# Mutating a nanobody against a Hymenobacter DUF3168 protein

The target is a DUF3168 domain-containing protein from Hymenobacter.

Target sequence: MAPGELLYAALQANPQTAALLGGRIRPNQLEAGAALPAVVYQLVNQQPSARTRRACTLSDEARLQLTVYAAGYAQMSTVALAVRKALADTSFSFDSEGDQYDEAGQIGGRRQDYTIRIPSPL

Starting nanobody: QVQLQESGGGLVQAGGSLRLSCAGSGRTFSELIVAWFRQAPGKEREFVSSISSDGGDTVYRDSVKGRFTIARDNAANAVYLQMNSLKPEDTAVYYCAAVSYDSPNVYWGQGTQVTVSS

This is the structural model for those sequences.
Amino acid sequence: MAPGELLYAALQANPQTAALLGGRIRPNQLEAGAALPAVVYQLVNQQPSARTRRACTLSDEARLQLTVYAAGYAQMSTVALAVRKALADTSFSFDSEGDQYDEAGQIGGRRQDYTIRIPSPL
Amino acid sequence: QVQLQESGGGLVQAGGSLRLSCAGSGRTFSELIVAWFRQAPGKEREFVSSISSDGGDTVYRDSVKGRFTIARDNAANAVYLQMNSLKPEDTAVYYCAAVSYDSPNVYWGQGTQVTVSS
């Protein structure tokens, strides 16, 4: 399962994030006029994380970024915390977060960075 | 604490309709987001629909869009799920849950069985 699909599944399995976000968990970009709050995610990098002595790749390491967009700063902060909590019990490792401005959408959001190890697709 | 009780489940033929109710206790129910989840035997619980505290924002799982309608009546402390054009794959125990932006707590009902026969 791809990292983005794993993220979507984790947020849908958690009652709080599922209720707050519903299906508003989208790849790559926030649609014009999208309902809030919403999460937009992207795969930043995926590469082999370990190799055997036989040059086989056992796992990949993926870096995934997600951004929480919301109607106001308090709602953004609450939803971002709920997302981080939902992912804490999963294979996603929280790396960092910070506030971001999405120039294309002219909207502020809170970006969270995660790392996940997954079985090699090869 | 908020307590939730679902009702309105039952047996219905495919193509039929049911209306589920989620009755809430306490004055804070009208301040909560309410969502419906369902769980079929041997499957993971899945999101169905949600409604904001003021009723202005609704969300639906893609497979139920156009068939299910969520609404709320804050004077009655209730949320409803109107389920039309029911299919056998809609068979599940339906749960309501209440969530706020201010608390990590999730309040659950006991569930109500919906069975759709072909």
């Amino acid at each position: 399962m791809a990292p983005g699909e794993l993220l979507y599944a984790a947020l849908q399995a958690n009652p709080q994030t599922a209720a707050l976000l519903g299906g508003r968990i989208r790849p790559n970009q926030l649609e014009a006029g999208a309902a809030l709050p919403a999460v937009v995610y992207q795969l930043v990098n995926q590469q082999p994380s370990a190799r055997t002595r036989r040059a086989c790749t056992l796992s990949d390491e993926a870096r995934l970024q997600l951004t929480v967009y919301a109607a106001g700063y308090a709602q953004m902060s609450t939803v971002a915390l709920a997302v981080r909590k939902a992912l804490a019990d999963t294979s996603f490792s929280f790396d960092s977060e910070g506030d971001q401005y999405d120039e294309a959408g002219q909207i502020g959001g809170r970006r969270q960075d995660y790392t996940i190890r997954i079985p090699s697709p090869l | 604490q908020v307590q939730l009780q679902e009702s309105g489940g039952g047996l219905v033929q495919a193509g039929g309709s049911l209306r589920l109710s989620c009755a809430g206790s306490g004055r804070t129910f009208s301040e909560l987001i309410v969502a419906w989840f369902r769980q079929a035997p041997g499957k993971e619980r899945e999101f169905v629909s949600s409604i904001s505290s003021d009723g202005g924002d609704t969300v639906y799982r893609d497979s139920v869009k156009g068939r299910f309608t969520i609404a709320r009546d804050n004077a009655a402390n209730a949320v409803y799920l109107q389920m039309n054009s029911l299919k056998p794959e809609d068979t599940a125990v339906y749960y309501c849950a209440a969530v706020s932006y201010d608390s990590p707590n999730v309040y659950w009902g006991q569930g109500t069985q919906v069975t759709v026969s072909s």

Every structure and binding outcome here is a computational prediction, not a measurement.

1. Binder T58, in CDR2, has no steady contact with the target. Which way does T58A shift affinity? Neither way: predicted affinity is about the same. Alanine makes no steady contact either, which probably explains the indifference. The starting design remains the reference, the best so far and the base for the next step.

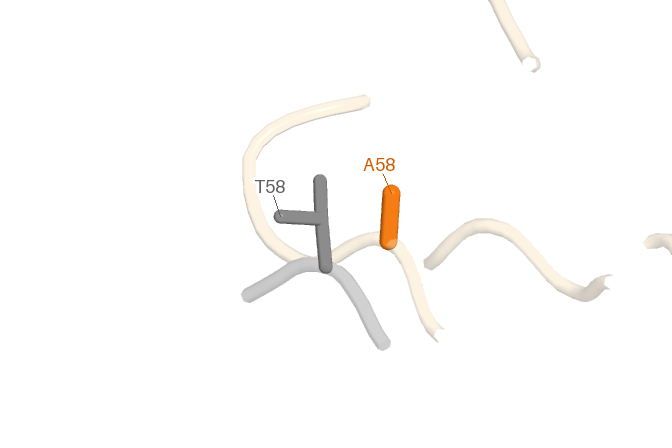
T58A, with the old side chain gray and the new one orange; target residues, blue in close-ups, are too distant to appear. Throughout, dashed lines are the polar contacts of just the one model drawn; a bond that most other predictions lack is treated as absent in the text.

2. In CDR3, binder Y101 rests against target L20, Q75 and T78 and hydrogen-bonds to Q75. Is Y101F likely to make the binder stickier? No, predicted binding is essentially unchanged, and tyrosine stays. Phenylalanine loses that bond but adds contacts with target P37 and V79 and a backbone hydrogen bond to T78. The ring seems to matter more than its hydroxyl.

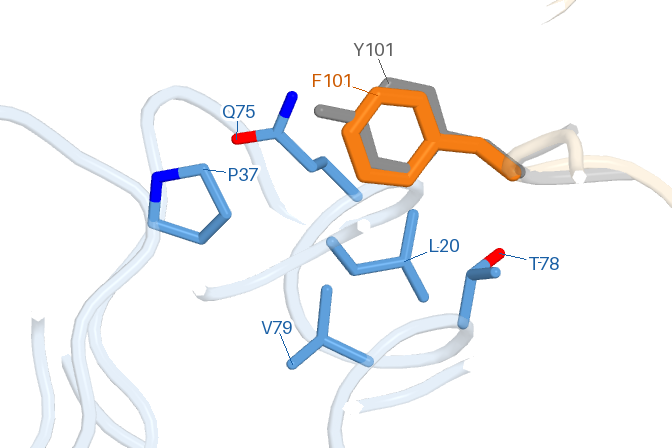
Y101F among target L20, P37, Q75, T78 and V79.

3. Next door, binder D102 only grazes target T78. Does D102Y leave the target bound more firmly? Yes, more firmly in the prediction, and this becomes the reference. Tyrosine settles against A74 on a target helix, where a broad ring probably covers the small nonpolar side chain better than a charged aspartate can.

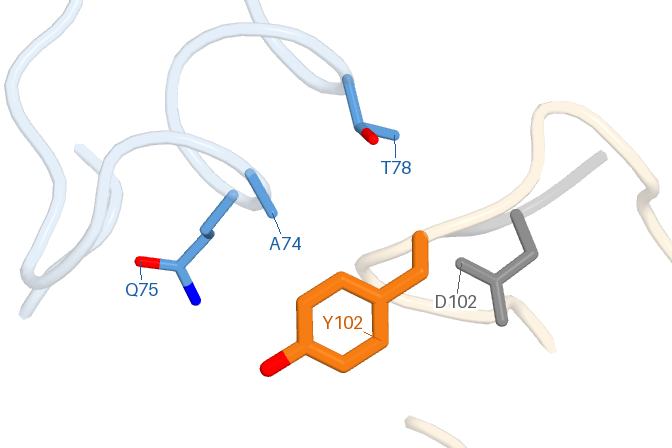
D102Y beside target A74, Q75 and T78.

4. Binder I33, in CDR1, touches target A19 and L20. In CDR2, D57 forms a salt bridge with target R24, and V59 meets target G22. Would I33L, D57R and V59Y together change binding? Yes, it is predicted to be far weaker, so all are dropped. No reliable pose emerges. Placing arginine near another arginine may cause repulsion, but this step cannot single out one mutation.

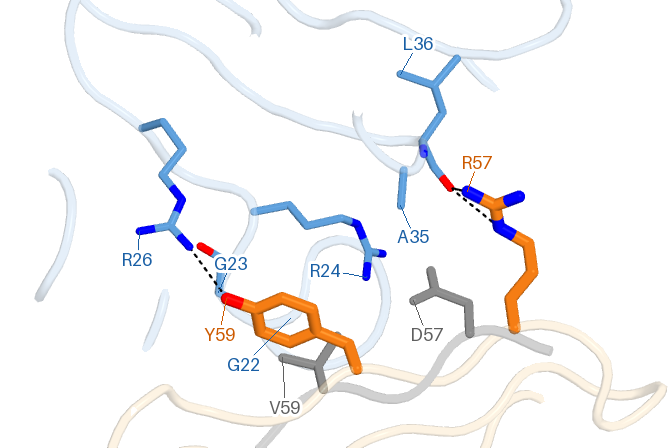
V59Y and D57R, with target residues including G22, G23 and R24.

5. Binder G56, in CDR2, has no steady contact, while in CDR3, S100 brushes target L20 and T78, and N105 brushes target Q16. If we introduce G56D, S100D and N105P, does binding go down? Yes, predicted binding drops, and the reference stands. The binder's placement is uncertain, so contacts offer no explanation. Added negative charge or a stiffer loop could be responsible.

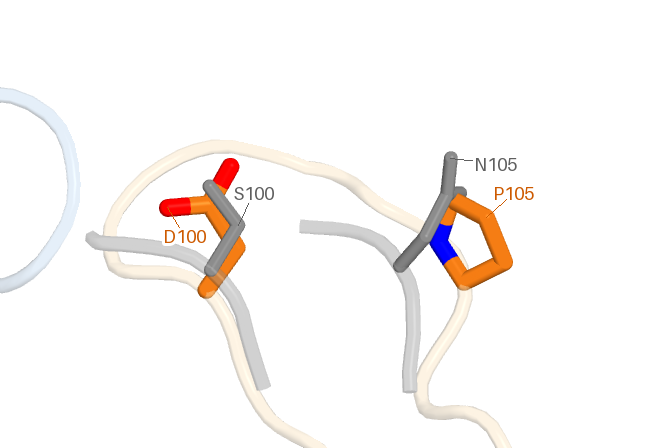
S100D and N105P, overlaid on the reference pose.

6. Binder S50, in CDR2, skims target A19 and G22. In CDR3, V99 sits against target A19 and L20, and P104 has a backbone hydrogen bond to target Q16. Which way do S50G, V99E and P104G move affinity? Sharply downward, by prediction, and none is kept. The pose is unresolved. A charge facing nonpolar residues is one plausible cost, and extra flexibility from the glycines is another.

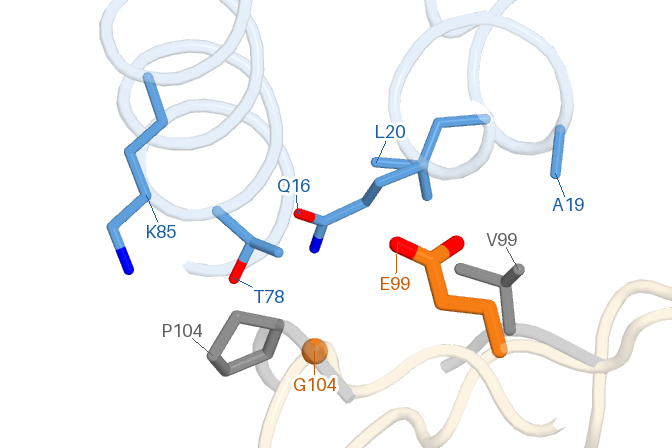
V99E and P104G on the reference pose, with target Q16, A19, L20, T78 and K85.

7. Binder Y102 leans on target A74. Is Y102H likely to make the nanobody stickier? No, it is predicted to be far less sticky, so tyrosine stays. Without a dependable pose the reason is tentative, but the smaller, more polar histidine ring may cover this spot poorly.

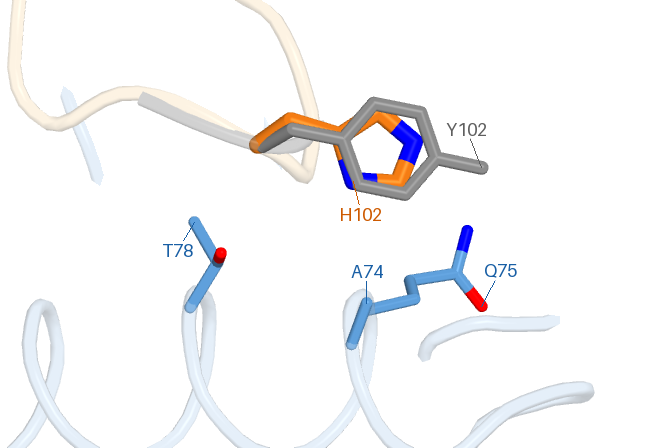
Y102H on the reference pose, near target A74, Q75 and T78.

8. Back in CDR2, binder G56 has no lasting partner and V59 touches target G22. Do G56S and V59F give a firmer hold than the reference? Yes, the modelled hold is firmer, and both carry forward. S56 still lacks a partner, F59 spans target G22 and G23, and binder Y101 picks up contact with target L20. Glycines expose backbone that a flat ring can lie on, a plausible reason, though neither mutation is tested alone.

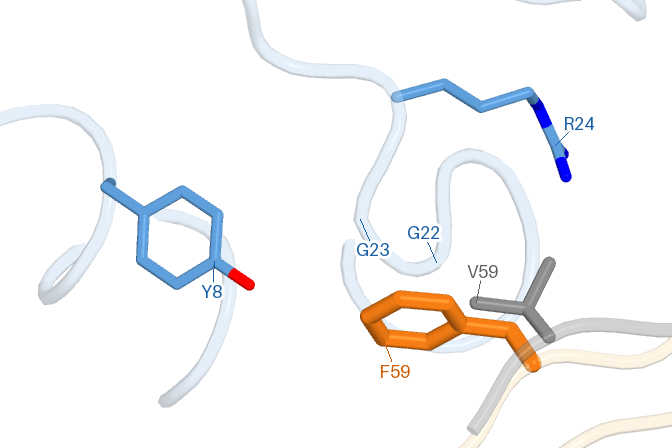
V59F with target Y8, G22, G23 and R24.

9. Binder S103, in CDR3, lightly touches target Q16 and T78. Would S103L make any difference? Yes, predicted binding is stronger, giving a new reference. Leucine touches the same residues just as lightly. A backbone hydrogen bond to target T78 passes from binder Y101 to Y102, and Y101 loses target L20. The loop may be resettling, but these contacts do not clearly explain the gain.

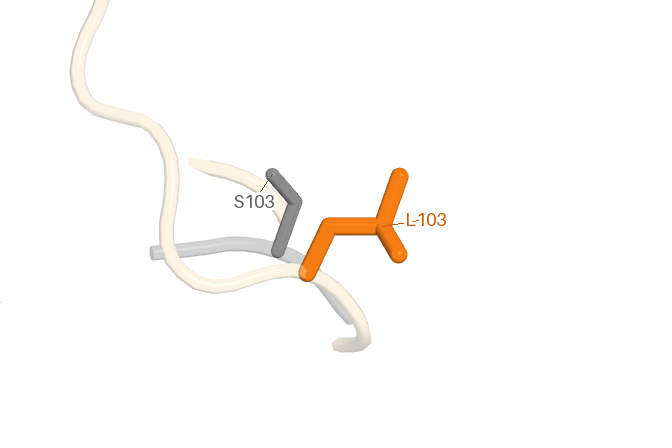
A close-up of S103L.

10. Binder I33 lies against target A19 and L20, and binder S100 grazes target L20 and T78. With I33H and S100E, does binding fall? Yes, it falls steeply in the prediction, and both are discarded. The complex has no trustworthy pose. Either a polar ring or a carboxylate could be unwelcome beside this nonpolar stretch of helix.

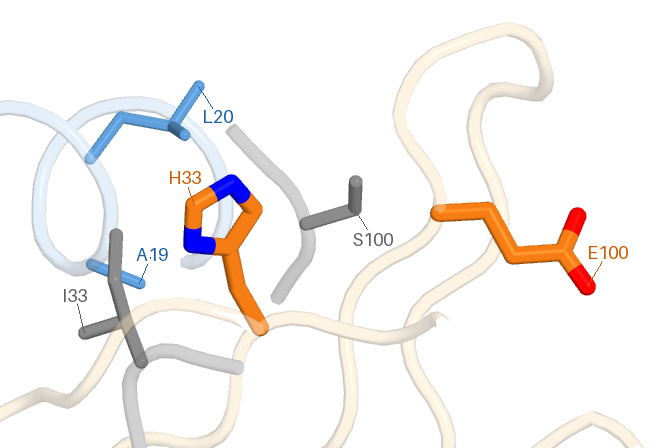
I33H and S100E with target A19 and L20.

11. Binder I33 contacts target A19 and L20, and binder Y101 contacts target P37 and Q75. Binder Y102 meets target A74 and Q75, with a backbone hydrogen bond to T78. In which direction do I33V, Y101H and Y102N send affinity? Far downward, as computed, so the reference holds. The new contacts cannot be placed reliably. Losing both tyrosines may remove too much packing surface, though the three effects are entangled.

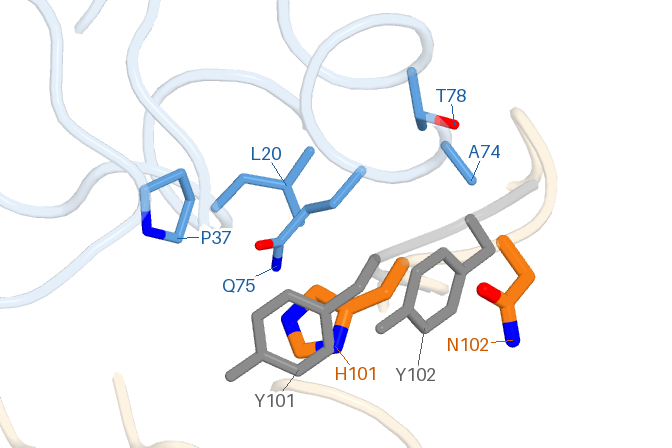
Y101H and Y102N with target L20, P37, A74, Q75 and T78.

12. Binder L32, in CDR1, makes no consistent target contact. Is L32Y likely to add stickiness? No, predicted binding stays about level, and the reference is unchanged. Tyrosine finds no steady partner either, so its ring presumably has little to contribute.

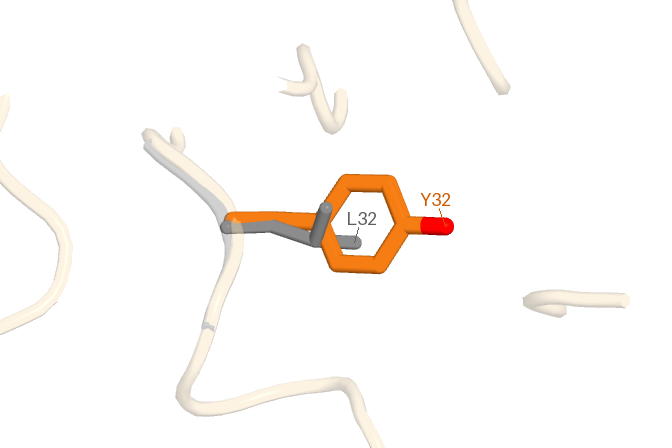
A close-up of L32Y.

13. Binder L32 lacks a steady partner, I33 touches target A19 and L20, and binder L103 skims target Q16 and T78. Do L32Y, I33V and L103G leave the target held more firmly? Yes, the predicted hold is firmer, and all three join the reference. Y32 stays unengaged, V33 keeps only target A19, and G103 makes a backbone hydrogen bond to target Q16. Binder A35 gains target A19, while binder Y101 regains target L20 and takes back the T78 bond from binder Y102. Since L32Y alone is neutral, the smaller residues may help the loops seat, but their shares are unknown.

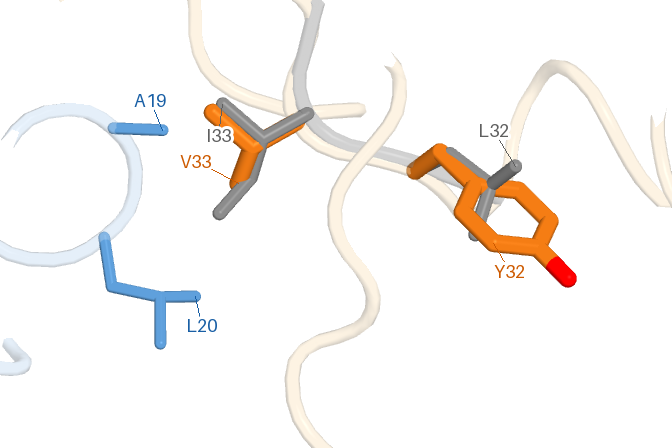
I33V and L32Y with target A19 and L20.

14. Binder V99 nestles against target Q16, A19 and L20. Would V99I bind any differently? Yes, far more weakly by prediction, so valine stays. Isoleucine touches the same residues, and binder A35 loses target A19. Yet binder D57 gains a salt bridge to target R24, and binder Y102 a backbone hydrogen bond to target T78. The contacts hardly explain so large a loss; perhaps the extra carbon crowds a snug site.

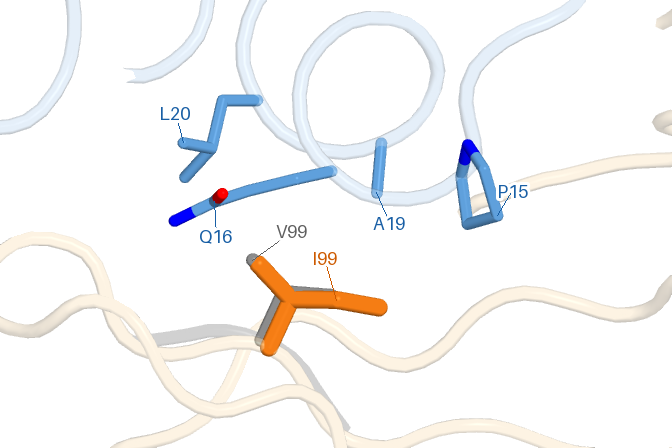
V99I with target P15, Q16, A19 and L20.

15. Binder F59 lies across target G22 and G23. If we introduce F59E, does binding go down? Yes, computed binding drops, and phenylalanine is retained. Glutamate touches target G22, hydrogen-bonds to the G23 backbone, and rests against R24 in a salt bridge. These polar contacts probably fail to repay the lost ring and the cost of stripping water from a charge.

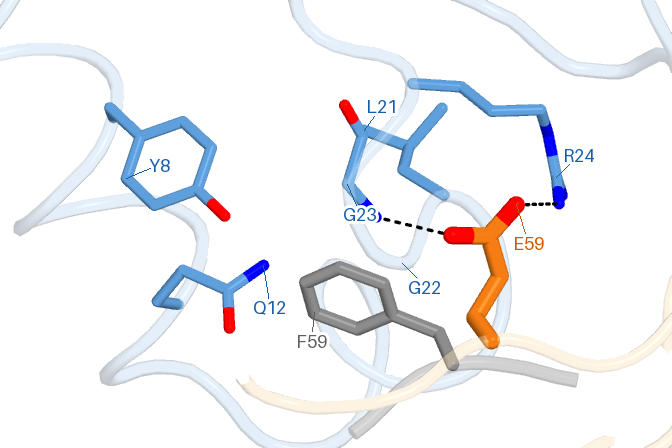
F59E, with target residues including G22, G23 and R24.

16. Binder V33 touches target A19, binder F59 covers target G22 and G23, and binder S100 brushes target L20 and T78. Which way do V33F, F59L and S100T shift affinity? Downward, by a large predicted margin, and none is adopted. No convincing pose forms. Crowding at position 33 or losing the flat ring at 59 could contribute, as could branching at 100.

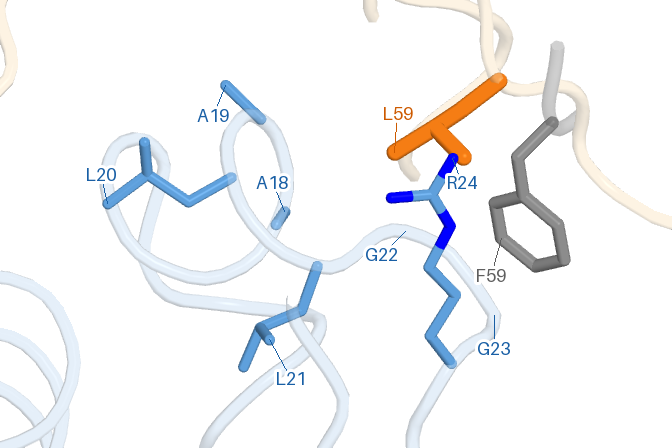
F59L beside the target stretch from A18 to R24.

17. Binder S100 sits at the edge of target L20 and T78, and binder G103 hydrogen-bonds through backbone to target Q16. Are S100P and G103S likely to make the binder stickier? No, it is predicted to be much less sticky, and the reference stays. P100 grazes target Q16 and L20, and S103 keeps the bond. Binder V33 gains target L20, while binder Y101 loses target P37. These modest shifts explain little; restricting the CDR3 backbone may be the cost.

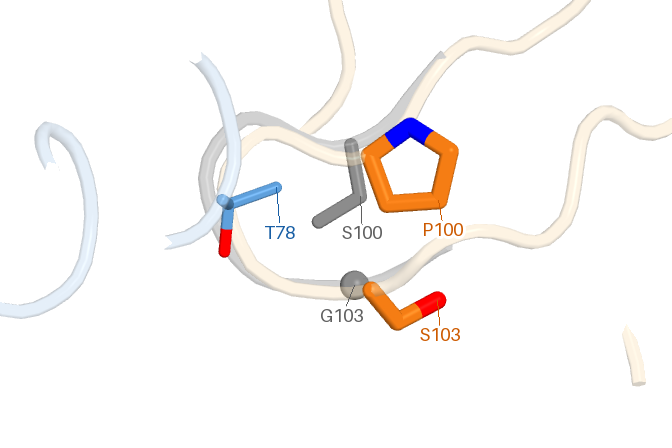
G103S and S100P with target T78.

The best design comes from step 13 and is predicted to bind far better than the start, with a confidently modelled interface. Relative to the start, it carries L32Y, I33V, G56S, V59F, D102Y and S103G.

Final nanobody: QVQLQESGGGLVQAGGSLRLSCAGSGRTFSEYVVAWFRQAPGKEREFVSSISSDGSDTFYRDSVKGRFTIARDNAANAVYLQMNSLKPEDTAVYYCAAVSYYGPNVYWGQGTQVTVSS

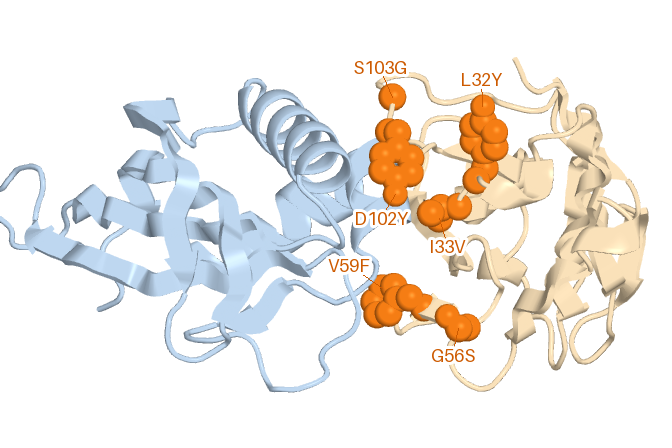
The final complex, with the target pale blue, the binder pale orange and the side chains that differ from the start as orange spheres.

So what does this target want? The predictions favor compact nonpolar side chains at binder V33, A35 and V99, gathered around A19 on the target's P15–L20 helix. Binder V106 and the framework residues F37, F47 and W108 cover more of that helix.

On either side, the predictions favor aromatic rings. Binder F59 lies over target G22 and G23, tyrosine or phenylalanine at binder 101 meets target L20, P37 and Q75, and binder Y102 covers target A74 and Q75. Binder G103 adds a backbone hydrogen bond, though leucine also outperforms serine there, so size alone is no guide.

The predictions argue against isoleucine at binder 99, histidine or aspartate at 102, and glutamate at 59, despite its salt bridge. Bulky or polar residues at 33 and replacements for S100 also look risky, although that evidence comes only from combined mutations.